The surface this binder covers is a helical patch on a Sensors of blue-light using FAD (BLUF) protein from Alphaproteobacteria. Exposed leucines and an asparagine lie among several arginines and a pair of aspartates, so the patch mixes nonpolar surface with a good deal of charge.

Target sequence: MTLEALCYTCEIDWTTIRNPVDTEIERGLARARRLNRLNGVTGAILLYPDRLVQWLEGTASGLADSLDCASRDARLRGPIETLCKGEIETRLFGQCWLYFADYRQDADRPDGLLGDLGHKASTVSCQELRRELRSVAAHLEPARYTHAAMLV

The starting design is a 63-residue minibinder with three helices: NMTREEALQIIAAYIIEDDAEDDEGASDEARAKARARIARVMERIEKMSEEELLEIAADLLAD

Structure prediction before any mutation:
Amino acid sequence: MTLEALCYTCEIDWTTIRNPVDTEIERGLARARRLNRLNGVTGAILLYPDRLVQWLEGTASGLADSLDCASRDARLRGPIETLCKGEIETRLFGQCWLYFADYRQDADRPDGLLGDLGHKASTVSCQELRRELRSVAAHLEPARYTHAAMLV
Amino acid sequence: NMTREEALQIIAAYIIEDDAEDDEGASDEARAKARARIARVMERIEKMSEEELLEIAADLLAD
């Protein structure tokens, strides 16, 4: 059984959503966490003003199911673009089903690769992205897992 | 209170409803895809503790 990583990006269309933004974020995170549990997938969502980036860890079939679920999410606009895909040795976010990083505010957005993902970009190295995300995973605060649903 | 069997039925029903949104006439291929996904999910959750399984089912009902 091979463990893989998949990172994708997609635009978010807030103009078609009737509910307040924070409510829709909360609902989206709850759905994503639920689907992750069912699909055997762990990962992180990085939220930018008009785009999200999702790093996923799981089996090939679990990742395929997660992509299929994402393709049916009305909040996403346009194509789902794969940033990287490849085999990995261990899960970075295996202690939780979903980590949430809210990068919508400039002050909260890191410099470098993770900040640059908020722009439409070409593919990136999974190894490089994993290295950057490892730093995030190493400093996870327990309250951020709980607060992921509360931030929205 | 909720039994393990009831939780599994709730989860299976959720997957069926989720796949039904992609229903383009409920072809034999679409039904086979849905059954395959249900089988994969059921295999995964068989390894879960009863407590975790009941938590997932309760979360789905609240949705």
């Amino acid at each position: 059984m091979t463990l893989e990583a998949l990172c994708y990006t997609c635009e978010i269309d807030w103009t078609t959503i009737r509910n307040p933004v924070d409510t829709e974020i909360e609902r989206g995170l709850a759905r994503a966490r639920r689907l992750n549990r069912l699909n055997g997938v762990t990962g992180a969502i990085l939220l930018y003003p008009d785009r999200l980036v999702q790093w996923l860890e799981g089996t090939a079939s679990g990742l395929a199911d997660s992509l299929d679920c994402a393709s049916r999410d009305a909040r996403l606009r346009g194509p789902i673009e794969t940033l990287c895909k490849g085999e990995i040795e261990t899960r970075l976010f295996g202690q939780c089903w979903l980590y949430f990083a809210d990068y919508r505010q400039d002050a909260d957005r890191p410099d470098g690769l993770l900040g640059d993902l908020g722009h439409k970009a070409s593919t990136v190295s999974c190894q490089e992205l994993r290295r950057e995300l490892r730093s995030v995973a190493a400093h996870l605060e327990p309250a951020r897992y709980t607060h992921a649903a509360m931030l929205v | 209170n909720m039994t393990r069997e009831e939780a599994l039925q709730i989860i299976a029903a959720y997957i069926i409803e989720d796949d039904a949104e992609d229903d383009e006439g409920a072809s034999d291929e679409a039904r086979a895809k849905a059954r395959a996904r249900i089988a994969r999910v059921m295999e995964r959750i068989e390894k879960m503790s009863e407590e975790e399984l009941l938590e997932i089912a309760a979360d789905l009902l609240a949705d």

All structures and changes in binding described here are computed predictions, not laboratory measurements.

At the start, the binder's first helix lays Tyr14 against target Arg34 and Leu38. Its second helix presents basic side chains to target Asp65 and Asp68, and its third presents acidic ones to target Arg34 and Arg37. The binder has an Arg37 of its own, on the second helix.

## Mutant 1: D63Q

Q: What happens when D63Q replaces the binder's last residue with a neutral amide?

A: Predicted binding is about the same, and the starting design remains the running best. The salt bridge from Asp63 to target Arg34 becomes a hydrogen bond, which seems an adequate substitute at the end of the chain.

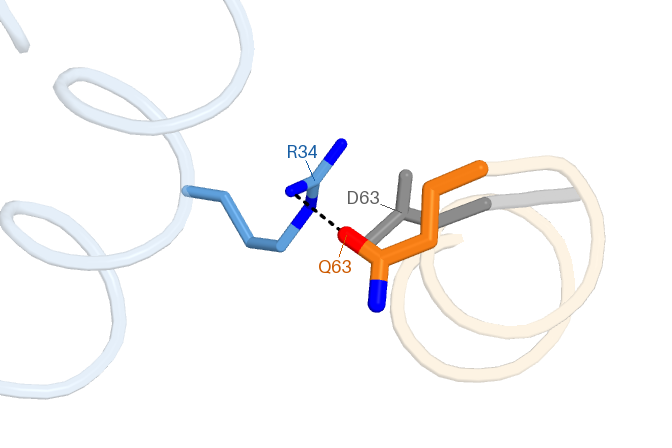
D63Q is shown beside target Arg34, with the old side chain in gray, the new one in orange and the target in blue. Dashes in these pictures mark polar contacts in a single prediction; the discussion ignores those that don't recur across predictions.

## Mutant 2: D18Y

Q: How does the first helix take to an aromatic ring, with D18Y?

A: The mutant is neither a better nor a poorer predicted binder, and it is set aside. Asp18 forms salt bridges with target Arg31 and Arg72. Tyrosine instead hydrogen-bonds to Arg31 and rests against those arginines and target Cys69, so the added packing may offset the lost charge pairing.

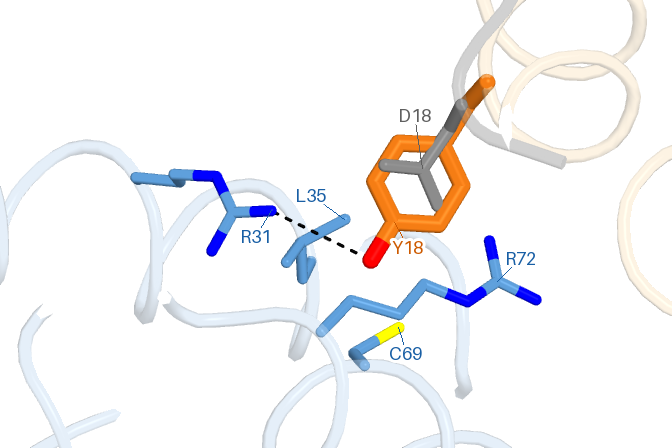
D18Y is shown with target Arg31, Leu35, Cys69 and Arg72.

## Mutant 3: R37V, E52D, E55D

Q: Suppose R37V puts valine on the second helix, while E52D and E55D shorten acids on the third. What follows?

A: The result is a poorer predicted binder, which is dropped. Beforehand, binder Arg37 lies against target Asp65, and the glutamates pair with target Arg37. The mutant cannot be placed reliably on the target, so there are no new contacts to explain the decline.

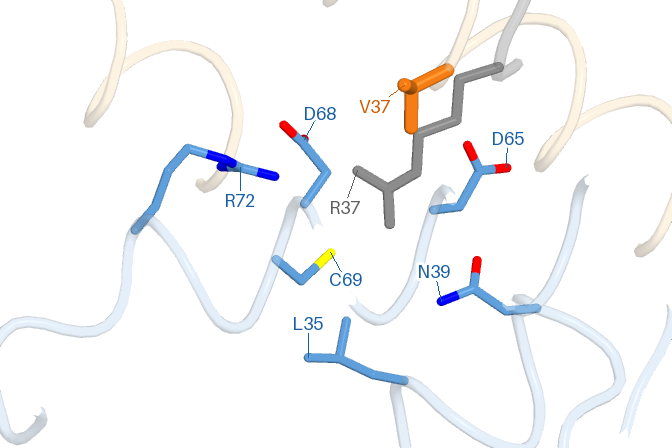
R37V is shown near target Asp65, Asp68, Cys69 and Arg72.

## Mutant 4: D18E, K33H

Q: What about a longer acid on the first helix, D18E, together with K33H on the second?

A: This is a comparable predicted binder, and neither mutation is kept. Glu18 holds the salt bridge to target Arg31 but not to Arg72, and His33 only grazes target Asp68, with which the lysine pairs. The lost pairings appear dispensable here.

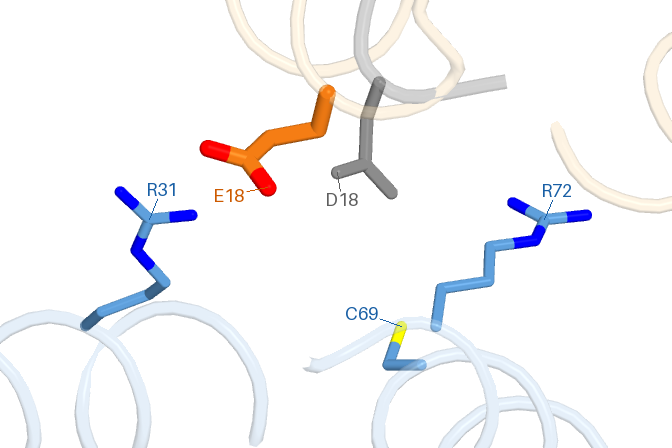
D18E is shown with target Arg31, Cys69 and Arg72.

## Mutant 5: D18E, R40S, R44H, D59E

Q: D18E and D59E lengthen acids, while R40S and R44H replace arginines on the second helix. How does the combination fare?

A: It is a poorer predicted binder, so the starting design stays. In that design, Arg40 and Arg44 pair with target Asp65, and Arg44 also hydrogen-bonds to target Ser61 and the backbone of Asn39. Shorter side chains plausibly cannot sustain this network, but the mutant's position is uncertain and no single mutation can be blamed.

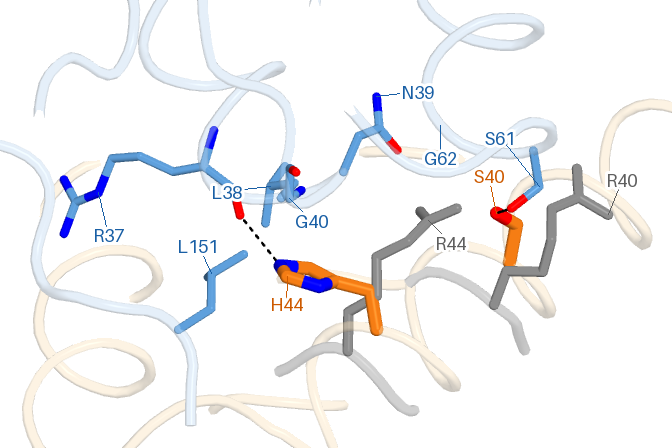
R44H and R40S are shown near target Leu38, Asn39, Ser61 and Gly62.

## Mutant 6: V41Q

Q: What does V41Q do by putting a longer, polar side chain on the second helix?

A: It gives a far better predicted binder, which becomes the running best. Valine touches only target Leu38, whereas glutamine keeps that contact and adds a hydrogen bond to target Asn39. Reaching Asn39 probably accounts for much of the gain. Other contacts shift too: binder Ile15 meets target Leu38, and binder Arg37 takes over from Lys33 in pairing with target Asp68.

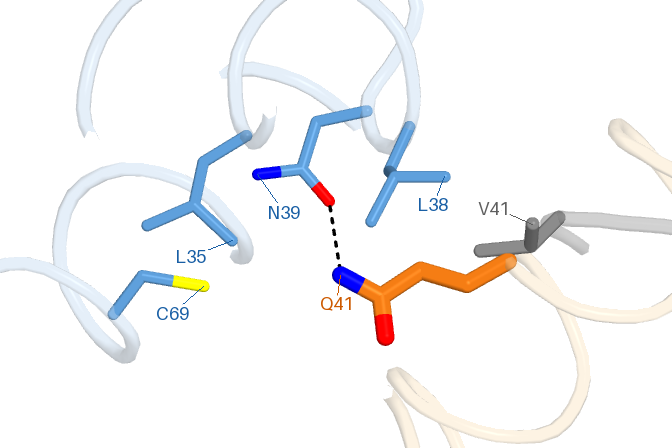
V41Q is shown with target Leu35, Leu38, Asn39 and Cys69.

## Mutant 7: A34Y, R37H

Q: How do rings fare on the second helix, with A34Y and R37H?

A: A far poorer predicted binder results, and both mutations are discarded. In the running best, Ala34 just brushes target Asp68 and Arg72, while binder Arg37 lies along target Asp65, Asp68 and Cys69. Tyrosine may crowd this area as histidine gives up the salt bridge, though there is no trustworthy model of the complex to confirm it.

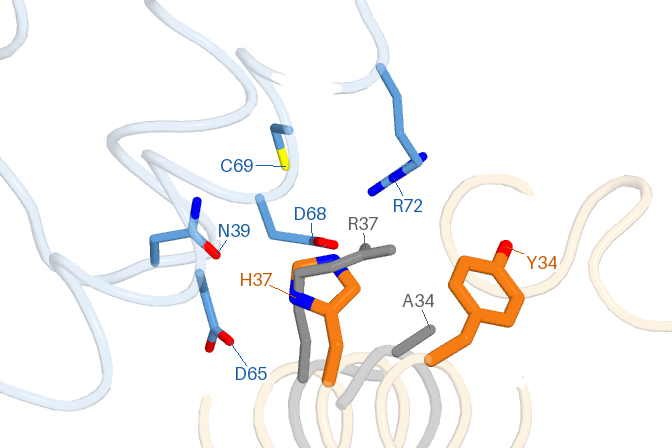
R37H and A34Y are shown near target Asp65, Asp68, Cys69 and Arg72.

## Mutant 8: R37V

Q: What does R37V do on its own?

A: Alone, it makes a poorer predicted binder, and the running best is unchanged. Valine still touches target Asp65 and Asp68, but it loses the salt bridge to Asp68 and the contact with Cys69. In this setting, those losses seem to outweigh removing a positive charge from beside target Arg72.

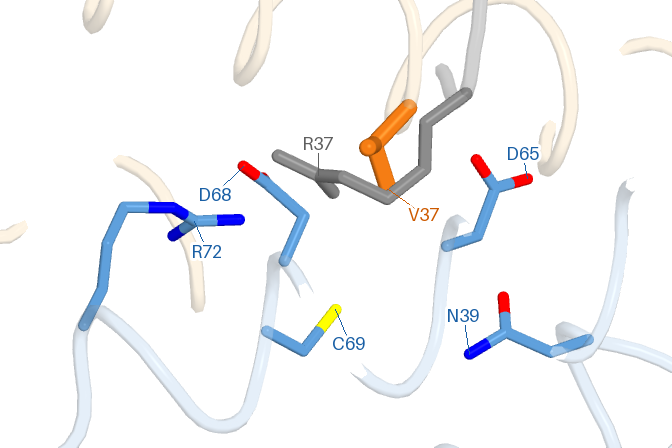
R37V is shown with target Asn39, Asp65, Asp68, Cys69 and Arg72.

## Mutant 9: I11L, D19Q, E55Y

Q: Where do I11L and D19Q on the first helix lead, combined with E55Y on the third?

A: They lead to a poorer predicted binder and are not retained. Leu11 loses the isoleucine's faint contact with target Leu38, and Gln19 gives up a salt bridge to target Arg72. Tyr55 leans on target Met150 in place of pairing with target Arg37. Lost charge pairing may contribute, but the effects cannot be separated.

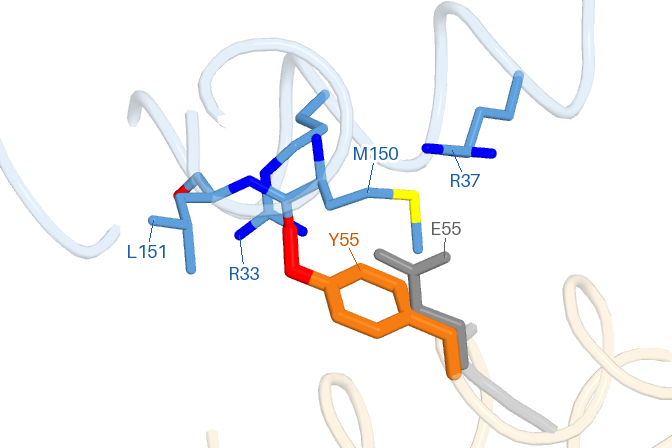
E55Y is shown with target Arg33, Arg37, Met150 and Leu151.

## Mutant 10: R37V, M48F, E55D, D63E

Q: What if R37V comes with M48F, in the loop after the second helix, and the acid swaps E55D and D63E?

A: The mutant is a poorer predicted binder and is left behind. Phe48 settles against target Arg37, which methionine hardly reaches, while Asp55 and Glu63 preserve salt bridges to target Arg37 and Arg34 respectively. Val37 again cannot pair with target Asp68, a possible cause given its result alone.

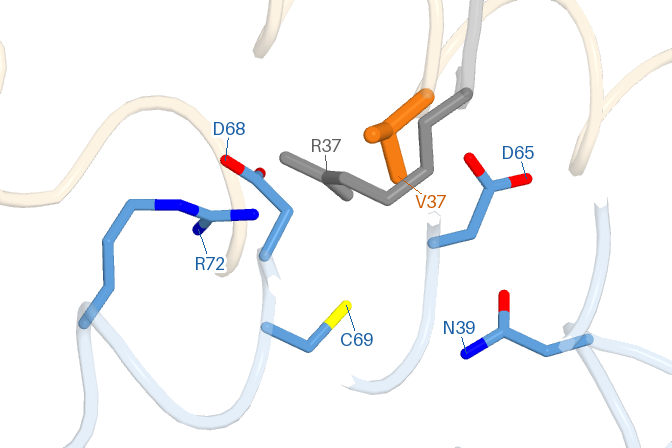
R37V is shown among target Asn39, Asp65, Asp68, Cys69 and Arg72.

## Mutant 11: D22T, L60I

Q: D22T and L60I bring beta-branched side chains to the first and third helices. What is the effect?

A: Together they make a better predicted binder, the new running best. Thr22 rests against target Arg72 where aspartate forms a salt bridge, and Ile60 touches target Arg34 as leucine does. Binder Asp63 also gains packing against Arg34. These modest shifts do not clearly explain the improvement.

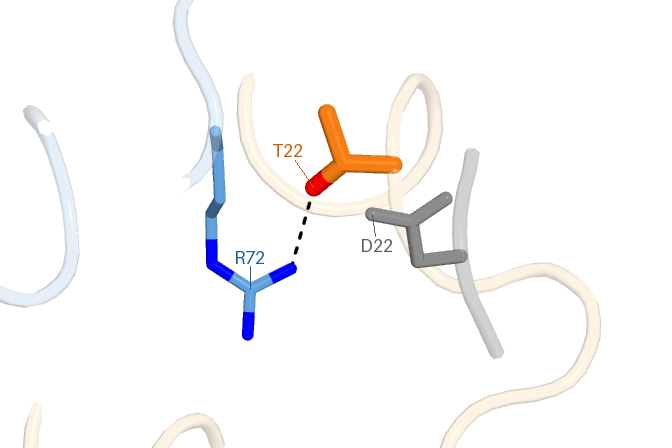
D22T is shown beside target Arg72.

## Mutant 12: D19A, D23T, E55D

Q: What comes of removing acids from the first helix with D19A and D23T, while shortening one on the third with E55D?

A: A better predicted binder emerges, and all three mutations join the running best. Ala19 abandons the salt bridge to target Arg72, Thr23 remains at the fringe of that arginine, and Asp55 still pairs with target Arg37. Binder Arg44 regains a hydrogen bond to the backbone of target Asn39. One reading is that this stretch of the first helix carries more acid than it needs.

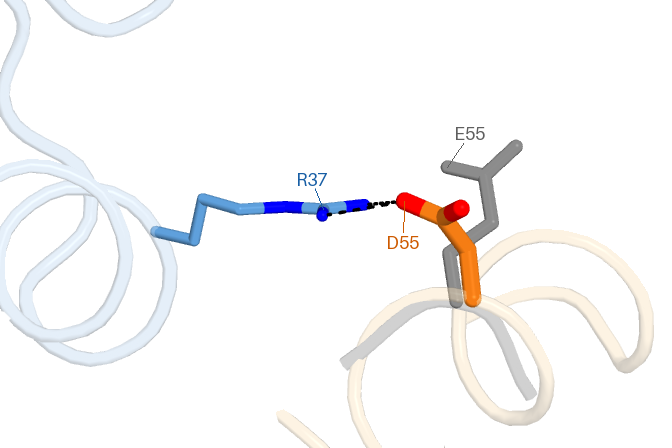
E55D is shown beside target Arg37.

## Mutant 13: Y14W, R37V, M48F, E52D

Q: How does a larger ring on the first helix, Y14W, perform alongside R37V, M48F and E52D?

A: This mutant is a better predicted binder and takes over as the running best. Tryptophan loses the tyrosine's hydrogen bond to target Arg34, but it covers target Arg31 and Leu35 as well as Arg34 and Leu38. Phe48 now meets target Leu38, and Asp52 pairs with target Arg37.

Val37 touches target Asp65 and Asp68 without a salt bridge. Broader nonpolar packing may compensate for that loss, although no mutation can take the credit alone.

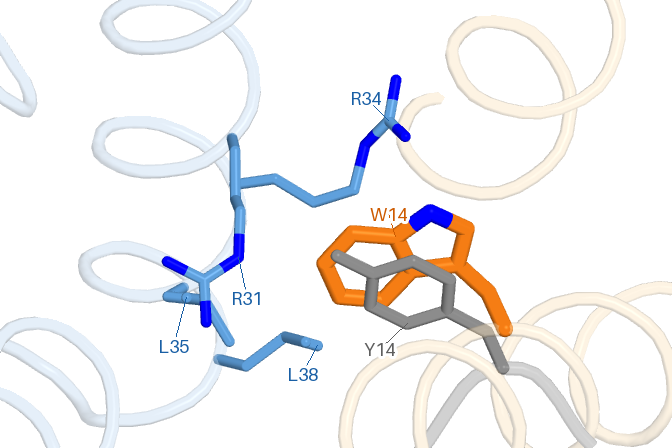
Y14W is shown with target Arg31, Arg34, Leu35 and Leu38.

## Mutant 14: A39G, Q41M, E43A, F48R

Q: What do A39G, Q41M and E43A on the second helix do, together with F48R in the loop?

A: They leave predicted binding about level and are not adopted. Binder positions 39 and 43 have no lasting contact with the target before or after. Met41 trades the hydrogen bond to target Asn39 for packing against Leu38 and Asn39. Arg48 replaces the ring's packing with hydrogen bonds to the backbone of target Arg37 and Leu38. The exchanges may roughly cancel.

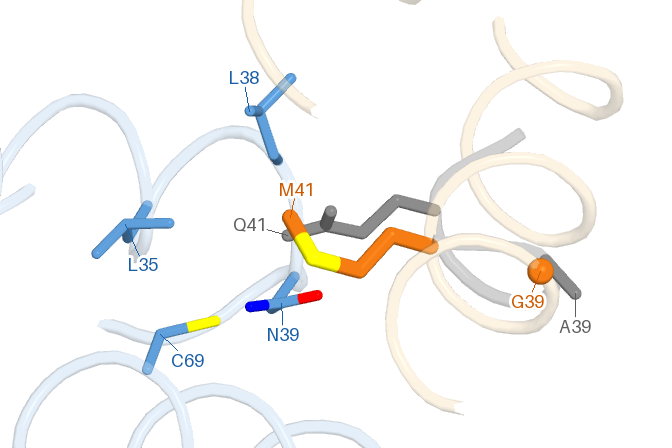
Q41M and A39G are shown with target Leu35, Leu38, Asn39 and Cys69.

## Mutant 15: T22E, D63H

Q: Suppose T22E adds an acid to the first helix and D63H removes one from the chain's end. What then?

A: The design becomes a poorer predicted binder, so the running best stands. Thr22 touches and hydrogen-bonds to target Arg72, whereas Glu22 lies against target Arg31. His63 only skims target Arg34, keeping neither the aspartate's salt bridge nor the hydrogen bond seen with glutamine. Either loss could matter.

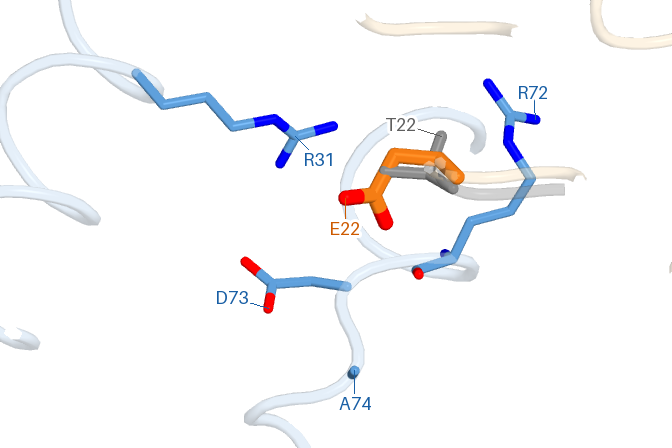
T22E is shown with target Arg31, Arg72, Asp73 and Ala74.

## Mutant 16: I60L

Q: What happens when I60L restores the original leucine on the third helix?

A: It is much the same as a predicted binder, and Ile60 stays. Both side chains lie against target Arg34, although with leucine the backbone of binder Asp59 loses its hydrogen bond to that arginine. The tie suggests that D22T matters more than L60I in mutant 11.

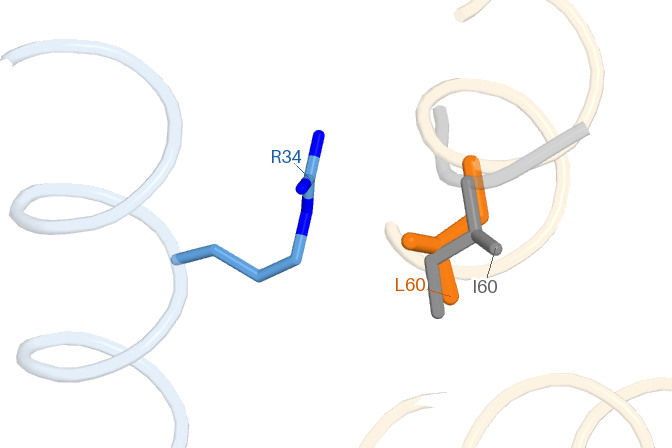
I60L is shown beside target Arg34.

## What this target wants

The best design overall is mutant 13, a far better predicted binder than the start: NMTREEALQIIAAWIIEDAAETTEGASDEARAKARAVIARQMERIEKFSEEDLLDIAADILAD

It carries Y14W, D19A, D22T, D23T, R37V, V41Q, M48F, E52D, E55D and L60I.

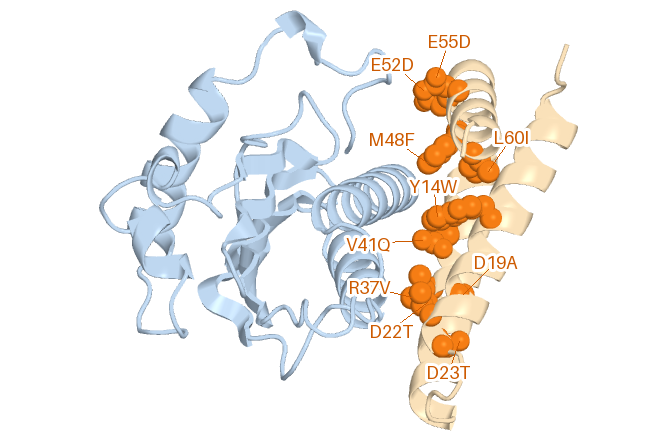
The whole final complex is shown with the target in pale blue, the binder in pale orange and the side chains that differ from the start as orange spheres.

The predictions favor a side chain at binder position 41 long enough to reach target Asn39. Glutamine there gives the clearest gain from a single mutation, and methionine is tolerated in one combination. Nearby, they favor nonpolar cover for target Leu38 from Trp14, Ile15 and Phe48, with the tryptophan extending over target Leu35 and the neighboring arginines.

Around that center, the favored designs match charges. Binder Arg40 and Arg44 face target Asp65, acids at 52 and 55 face target Arg37, and acids at 59 and 63 face target Arg34, though glutamine also serves at 63. Position 18 meets target Arg31 with an acid or tyrosine, and position 60 accepts leucine or isoleucine. Near target Arg72, however, the predictions favor designs with small neutral residues at 19, 22 and 23, so not every arginine calls for an acid.

The changes to avoid, all seen only in combinations, are replacing Arg40 and Arg44 with shorter residues, putting rings at 34 and 37, swapping the acid at 55 for tyrosine, and pairing Glu22 with His63. Valine at 37 also deserves caution: it is present in the best design, yet it lowers predicted binding when tested alone.